The target is a DUF5675 domain-containing protein from Flavobacteriaceae.

Target sequence: MRLGLYRGHFPQGTIGALYLFDEFLSFTIELPWRGNQRNISAIPDGIYALKLRYSKKFEWHLLVEGVSNRDLILFHPANDALKELEGCIAPVSSLVEVAKGYSSRKALEKILERLRPYFLEKKNVIIEFKSSHFEEIILKQKKTENNDS

Starting minibinder: DEELELFAKILVLNLAQFFRERNVPSNIRIRVDGDRFQFELSFDDPGDPKEILRDLARFLEEYLEELRKAGTRSSRRLERIADAFYDYVQERLR

Computed backbone of the complex, before any changes:
């Protein structure tokens, strides 16, 4: 029910790693962080609701609700953030550069299939956007956290 | 050459995911020193480590193909690092 999106912001764009608990689901791409300005910025860190949404352009996808001063923030297919996004988030199967990946629709379909039981049971699905230590989190393997000394 | 360092990190992210999907703990480091790259790869697989390395080589072949399709200035620099890493994996398979 709770997703984590761990992000690193760069001048060229924003890279994310999407998790359901400890299960990696997808990389993501967004525009650079530009102070939450409409149409040109990644969205702020925070905890948001995710809703299932349909449109002719994107078919089934996800709506991110509750983003301050923003409207219609979606997870939708796109392989190039700078060309195709106006503040939304695109999952990608692999990264080919900071704001660009490939097989975005396949990545979205994987996410939707994984979340399907929760939407069918009408459970609340929430996502937390975090923008610190993403490299450490992305590269983290399961390990024992016994370092109190 | 900060851009090249960033592309090295992007490659590390993709490689970490390769091992994560296979539930194989790994430690991956790519250092950029001018035009040269230093690679460190270790992983804990009690099975056949050459089988994992062959899978990794196949992943890298597909990844390189996608970088060539992307065809941008940035993806060509990432392609350079990935191609060097592919050679490193092939050497370990020998």
């Amino acid at each position: 029910m709770r997703l984590g999106l761990y992000r690193g912001h760069f001048p060229q764009g924003t890279i994310g790693a999407l998790y359901l608990f400890d299960e990696f689901l997808s990389f993501t791409i967004e525009l650079p962080w530009r102070g939450n300005q409409r149409n040109i910025s990644a969205i702020p860190d925070g905890i948001y609701a995710l809703k299932l949404r349909y449109s002719k352009k994107f078919e089934w996808h996800l709506l991110v609700e509750g983003v301050s001063n923003r409207d219609l923030i979606l997870f939708h297919p796109a392989n190039d953030a700078l060309k195709e996004l106006e503040g939304c988030i695109a999952p990608v199967s692999s990264l080919v550069e900071v704001a660009k990946g490939y097989s975005s629709r396949k990545a979205l379909e994987k996410i939707l299939e994984r979340l399907r039981p929760y939407f069918l049971e009408k459970k609340n699905v929430i996502i937390e956007f975090k923008s610190s230590h993403f490299e450490e989190i992305i590269l983290k393997q399961k390990k024992t956290e016994n370092n109190d000394s | 050459d900060e851009e090249l360092e960033l592309f090295a990190k992007i490659l590390v992210l993709n490689l970490a995911q390769f091992f994560r999907e296979r539930n194989v703990p790994s430690n991956i480091r790519i250092r950029v020193d001018g035009d040269r790259f230093q690679f460190e790869l270790s992983f804990d697989d009690p099975g056949d480590p050459k089988e994992i390395l062959r899978d990794l080589a196949r992943f890298l072949e597909e990844y390189l193909e996608e970088l060539r399709k992307a065809g941008t200035r940035s993806s060509r620099r990432l392609e350079r690092i990935a191609d060097a890493f592919y050679d490193y994996v092939q050497e370990r398979l020998r």

All structures and binding effects here come from computation rather than measurement.

## Asn14 and Ser26

Q: The binder's Asn14 grazes target Phe27, Ser94 and Leu95, while its Ser26 has no lasting contact. Would glutamine in place of Asn14, with alanine in place of Ser26, be a gain or a loss for binding?

A: Neither one, as predicted, so the starting design remains the running best. The binder shifts, and Gln14 rests against target Phe27 and hydrogen-bonds to target Ser94 and the Leu95 backbone. These extra contacts bring no evident advantage.

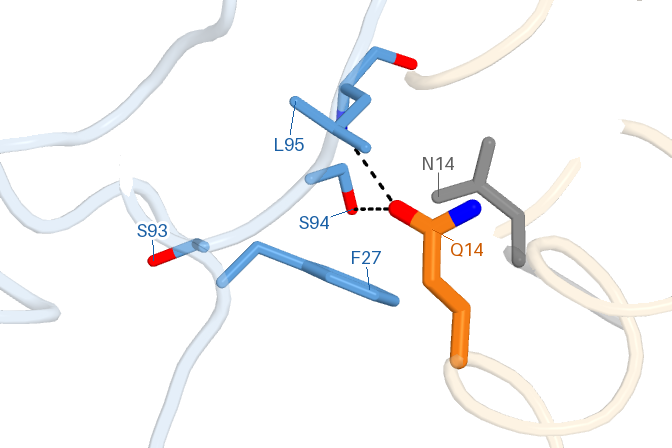
Glutamine (orange) in place of Asn14 (gray), with target Phe27, Ser93, Ser94 and Leu95 in blue. Dashes in these pictures mark polar contacts in a single prediction; the text follows the consensus of the predictions, so the two can differ.

## Leu6, Ile10 and Thr72

Q: Binder Leu6 touches target Phe10, binder Ile10 touches target Leu95, and binder Thr72 hydrogen-bonds to target Glu97. Does binding get worse or better with valine in place of both Leu6 and Ile10, and glutamine in place of Thr72?

A: Worse, the prediction says. The valines keep their partners, but the binder moves, the hydrogen bond disappears and binder Tyr63 leaves target Tyr102. Either smaller hydrophobic side chains or the lost bond could be responsible.

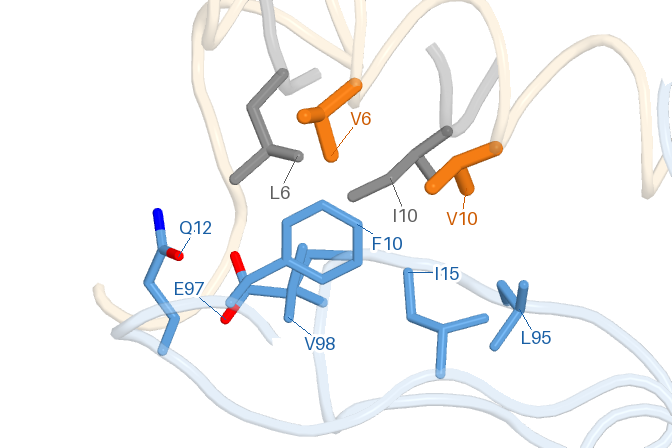
Valines in place of Leu6 and Ile10, with target Phe10, Ile15 and Leu95.

## Leu6 and Ser75

Q: Leu6 lies against target Phe10, and binder Ser75 brushes target Val96. Is tryptophan in place of Leu6, with leucine in place of Ser75, a gain, a loss or neutral?

A: A predicted loss. The binder cannot be placed reliably, so crowding by the bulky tryptophan is only a guess.

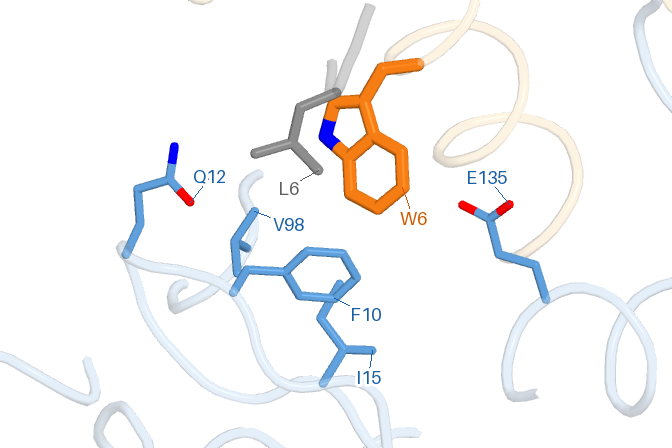
Tryptophan in place of Leu6, with target Phe10, Ile15 and Val98.

## Leu6, Leu13 and Ser26

Q: In the binder's first helix, Leu6 meets target Phe10, and Leu13 meets target Phe27 and Ile138. Would isoleucine in place of both, plus aspartate in place of the unengaged Ser26, be a gain or a loss?

A: A computed loss. The isoleucines keep those partners, Asp26 grazes target Gln141, and binder Arg20 nears the similarly charged target Lys140. Isoleucine branches close to the backbone and may suit this helix less well.

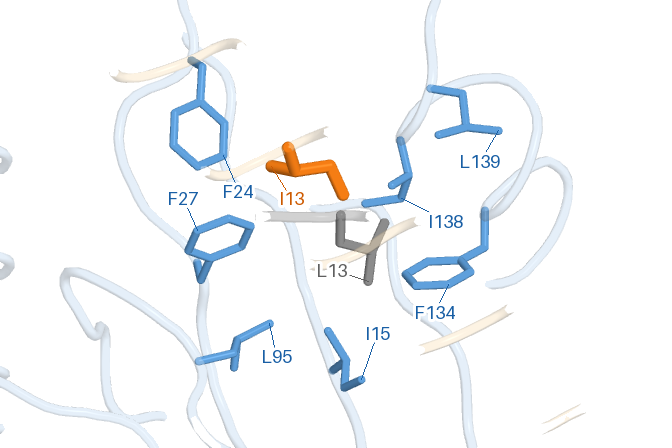
Isoleucine in place of Leu13, with target Phe27, Phe134 and Ile138.

## Ser74

Q: Ser74, in the binder's third helix, just reaches target Glu97. Does binding get worse or better with aspartate in its place?

A: Most likely neither, going by the prediction. The binder shifts and Asp74 settles against target Glu97. Closer contact may offset the repulsion between two negative charges.

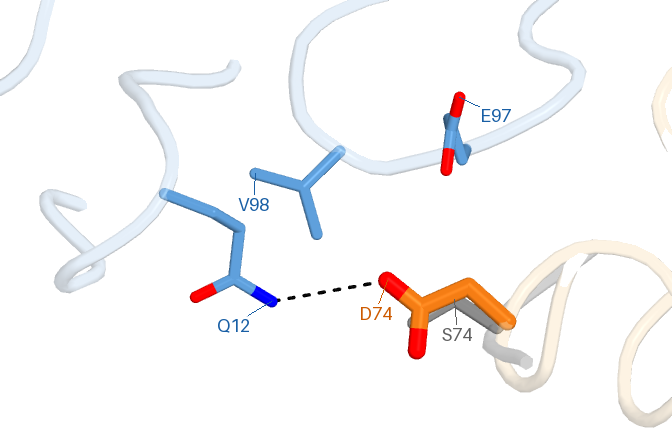
Aspartate in place of Ser74, with the old binder overlaid on the new pose and target Gln12, Glu97 and Val98.

## Leu6, Asn14 and Glu66

Q: Binder Leu6 contacts target Phe10, Asn14 skims target Phe27, Ser94 and Leu95, and binder Glu66 leans on target Tyr102. How would you label threonine in place of Leu6, tyrosine in place of Asn14 and glutamine in place of Glu66: gain, loss or neutral?

A: Loss, as modelled. In a shifted pose, Thr6 retains its partner, Tyr14 meets target Phe27 and Ser94, and binder Gln66 and Arg20 hydrogen-bond to target Ser94 and Tyr19, respectively. However, binder Tyr63 loses target Tyr102. That, or the more polar Thr6, may outweigh the new bonds.

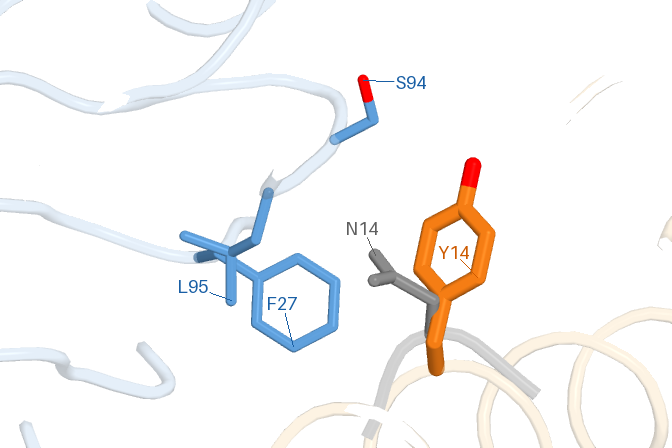
Tyrosine in place of Asn14, with target Phe27, Ser94 and Leu95.

## Leu6, Leu13 and Glu66

Q: These binder residues touch target Phe10, target Phe27 and Ile138, and target Tyr102, respectively. Would glutamate in place of Leu6, methionine in place of Leu13 and lysine in place of Glu66 be a gain or a loss?

A: A large predicted loss, with no dependable bound structure. Burying a charge against target Phe10 would plausibly be costly, though any of the three substitutions could contribute.

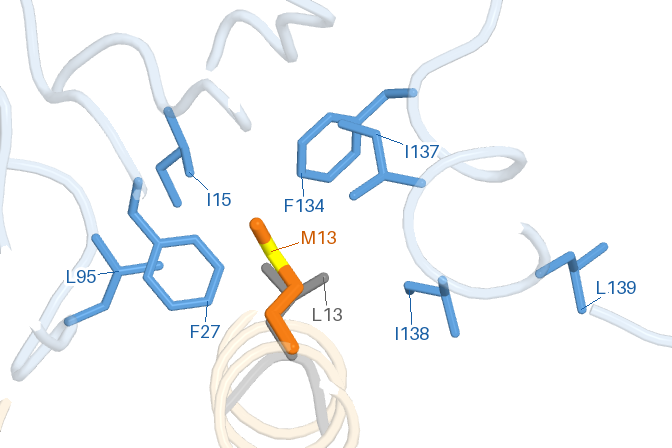
Methionine in place of Leu13, with target Phe27, Phe134 and Ile138.

## Lys9

Q: Lys9, in the binder's first helix, makes only glancing contact with target Glu135. Does binding get worse or better with glutamine in its place?

A: Better, by prediction, and this mutant becomes the running best. Gln9 lies against target Ile138. An uncharged side chain probably sits more comfortably beside that hydrophobic residue, and the lysine had little contact to give up.

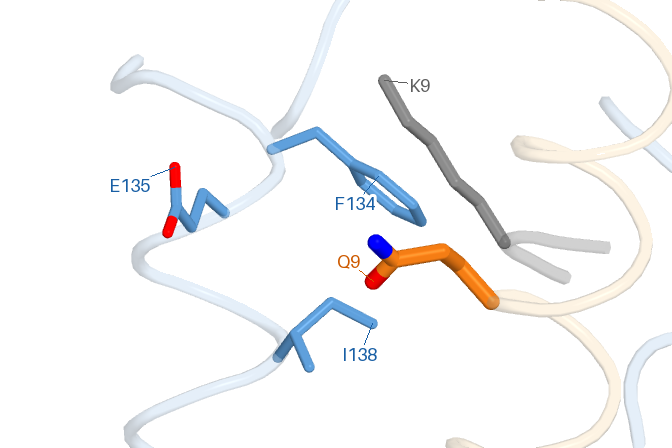
Glutamine in place of Lys9, with target Phe134, Glu135 and Ile138.

## Tyr63 and Leu78

Q: Tyr63, in the binder's second helix, touches target Tyr102 and hydrogen-bonds to the backbone of target Leu95. Binder Leu78 contacts target Val96. Is phenylalanine in place of Tyr63, with isoleucine in place of Leu78, a gain, a loss or neutral?

A: A modelled loss. Phe63 touches target Val96 and Tyr102 but has no hydroxyl for the hydrogen bond. That is a likely cost, although Ile78 also changes partners, moving to target Glu97.

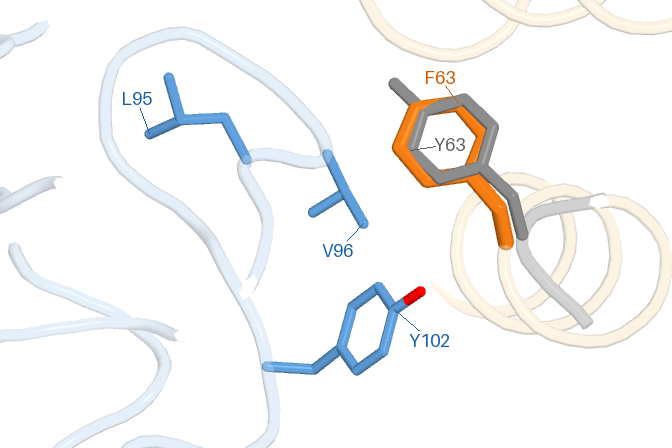
Phenylalanine in place of Tyr63, with target Leu95, Val96 and Tyr102.

## Ser26 and Ser75

Q: Binder Ser26 has no regular partner, and Ser75 now brushes target Glu97. Would proline in place of Ser26 and alanine in place of Ser75 be a gain or a loss?

A: A loss is expected. Pro26 stays unengaged, Ala75 grazes target Val96, and binder Ile10 picks up target Val98. These contacts do not explain the decline.

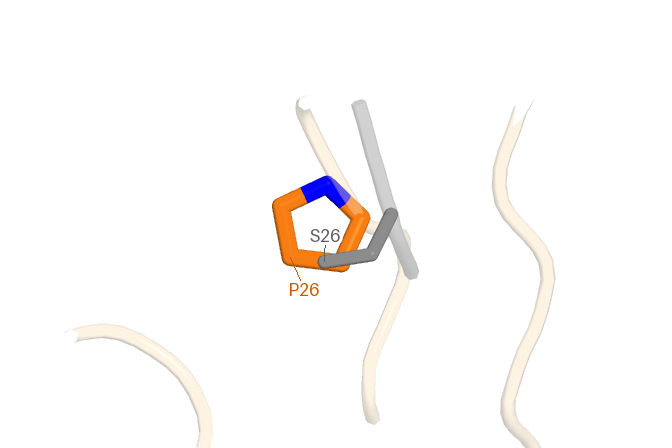
Proline in place of Ser26, with no target residue close enough to show.

## Gln9

Q: Binder Gln9 rests on target Ile138. Does binding get worse or better with valine in its place?

A: Worse, as computed. Val9 touches target Phe134 and Ile138, but binder Leu13 loses its hold on the latter. The branched valine may disturb its neighbor one helical turn away, so greater hydrophobicity alone seems insufficient here.

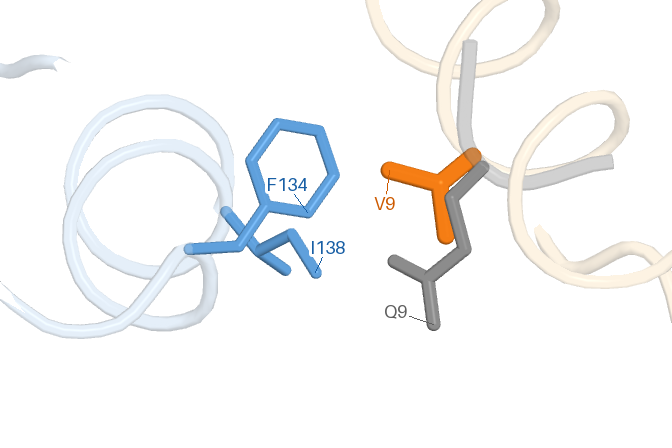
Valine in place of Gln9, with target Phe134 and Ile138.

## Ala16, Gln17 and Glu79

Q: On the binder, Ala16 skims target Gln141, Gln17 contacts target Phe24, and Glu79 has no stable contact. Gain, loss or neutral: asparagine in place of both Ala16 and Gln17, and leucine in place of Glu79?

A: A predicted gain, and all three enter the running best. The binder shifts, and Asn17 reaches both target Phe24 and Phe27, while Asn16 and Leu79 make no lasting contact. Binder Gln9 loses target Ile138, and binder Arg20 nears the like charge of target Lys110. The shorter Asn17 may fit the aromatic pair better, but its effect is not isolated.

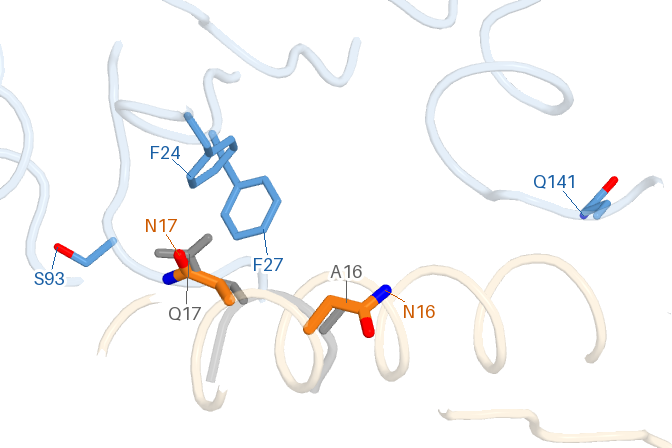
Asparagines in place of Ala16 and Gln17, with target Phe24, Phe27 and Gln141.

## Phe39 and Ser74

Q: Phe39, in the binder's second strand, has no consistent target partner, while Ser74 now presses against target Glu97. Would proline in place of Phe39 and glycine in place of Ser74 be a gain or a loss?

A: A computed gain, and both are carried forward. Pro39 remains unengaged, Gly74 only grazes target Glu97, and binder Ile10 leaves that residue. In the shifted pose, binder Leu6 and Gln9 gain target Phe134, and Gln9 recovers target Ile138. The benefit may be indirect, through better seating of the first helix.

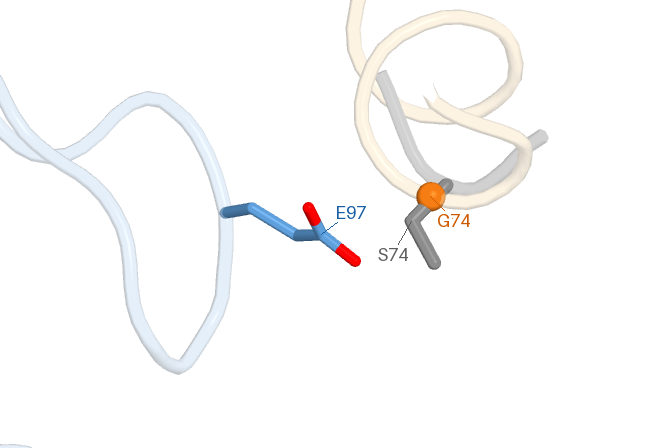
Glycine in place of Ser74, with target Glu97.

## Glu2 and Phe7

Q: Binder Glu2 makes no sustained contact, and Phe7 lightly touches target Glu97. Does binding get worse or better with proline in place of Glu2 and glutamine in place of Phe7?

A: Better, as modelled, making this the running best. Neither position changes its contacts, but binder Asn16 gains a hydrogen bond to target Gln141 while binder Asn27 loses one to target Lys142. The cause is unclear, though proline often suits the start of a helix.

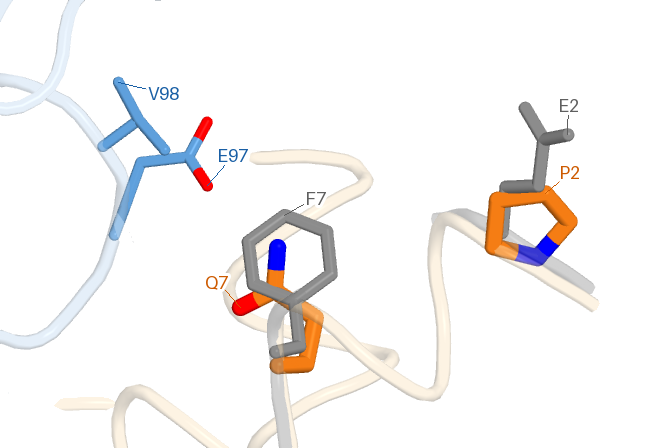
Proline in place of Glu2 and glutamine in place of Phe7, with target Glu97 and Val98.

## Leu13 and Gly74

Q: Binder Leu13 now nestles among target Phe27, Phe134, Ile137, Ile138 and Gln141, and binder Gly74 brushes target Glu97. Is alanine in place of both a gain, a loss or neutral?

A: A predicted loss. Ala13 keeps only its contact with target Phe27 and its backbone hydrogen bond to target Gln141. Binder Ala74 and Ile10 meet target Glu97, while binder Asn16 and Ala70 lose their hydrogen bonds to the target. Alanine probably leaves Leu13's hydrophobic pocket underfilled, though Ala74 may share the blame.

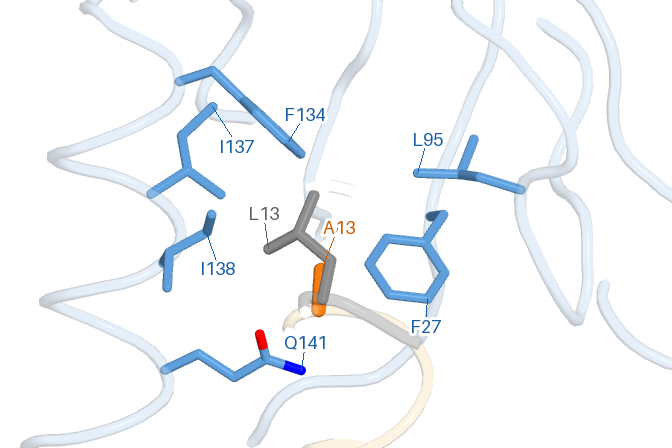
Alanine in place of Leu13, with target Phe27, Phe134, Ile137, Ile138 and Gln141.

## Ile81 and Arg94

Q: Neither binder residue steadily touches the target. Would alanine in place of Ile81 and glutamine in place of Arg94 be a gain or a loss?

A: A loss is predicted. Neither replacement engages the target, yet binder Ile10 loses target Leu95. Perhaps Ile81 supports the fold that holds the first helix in position.

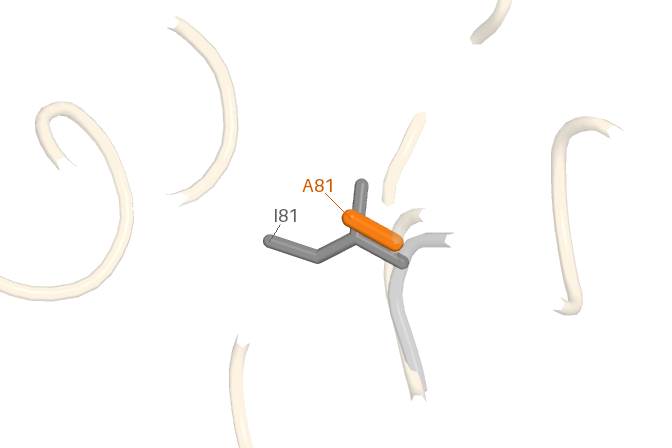
Alanine in place of Ile81, with no target residue near enough to draw.

## Val12 and Ile28

Q: Binder Val12 grazes target Ile138 and Gln141, and binder Ile28 just reaches target Lys142. Does binding get worse or better with isoleucine in place of Val12 and valine in place of Ile28?

A: Most likely neither, as computed, so the running best stands. Ile12 skims target Ile138, Val28 skims target Lys142, and binder Ile10 and Thr72 gain target Glu97. Such conservative substitutions at the rim probably matter little.

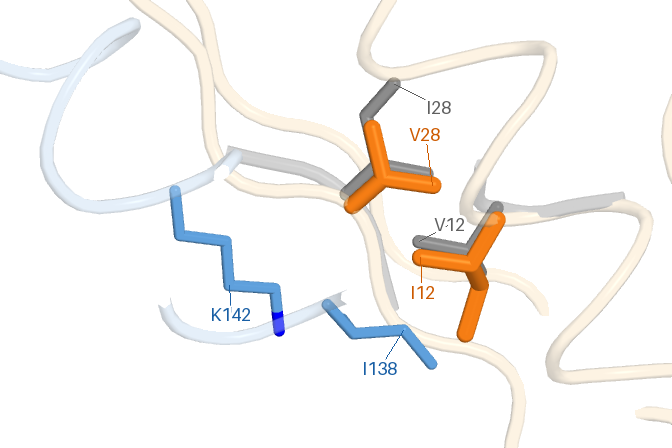
Isoleucine in place of Val12 and valine in place of Ile28, with target Ile138 and Lys142.

## What this target wants

The overall best design carries Pro2, Gln7, Gln9, Asn16, Asn17, Pro39, Gly74 and Leu79. It is predicted to bind far better than the start, with a confidently modelled interface.

Final sequence: DPELELQAQILVLNLNNFFRERNVPSNIRIRVDGDRFQPELSFDDPGDPKEILRDLARFLEEYLEELRKAGTRGSRRLLRIADAFYDYVQERLR

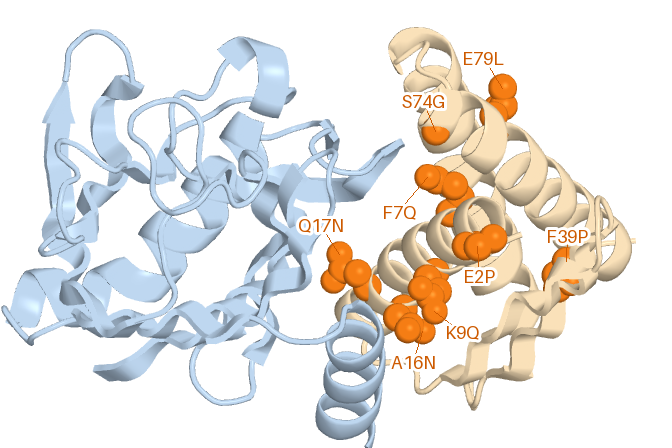
The final complex, with the target pale blue, the binder pale orange and side chains that differ from the start as orange spheres.

The predictions favor a first helix with a hydrophobic face. It places Leu6 against target Phe10 and Phe134, Ile10 against target Ile15 and Leu95, and Leu13 among target Phe27, Phe134, Ile137 and Ile138.

Polar binder residues border that face. Glutamine is preferred over lysine or valine at position 9. Asn14 hydrogen-bonds to the target Leu95 backbone and Asn16 to target Gln141. Binder Asn17 and Arg20 cover target Phe24, and binder Glu21 forms a salt bridge with target Lys110.

A second patch appears to want tyrosine at binder position 63, with its ring against target Tyr102 and its hydroxyl bonded to the target Leu95 backbone. Nearby, binder Leu67 and Leu78 cover target Val96, binder Glu66 meets target Tyr102, and binder Ala70 and Thr72 hold target Lys100.

The predictions argue against replacing the binder's Leu6 or Leu13, removing the Tyr63 hydroxyl or shrinking Ile81, although each warning comes from mutants with several substitutions. They also give no automatic reward for extra hydrogen bonds, and seem to favor designs that keep the hydrophobic face well seated.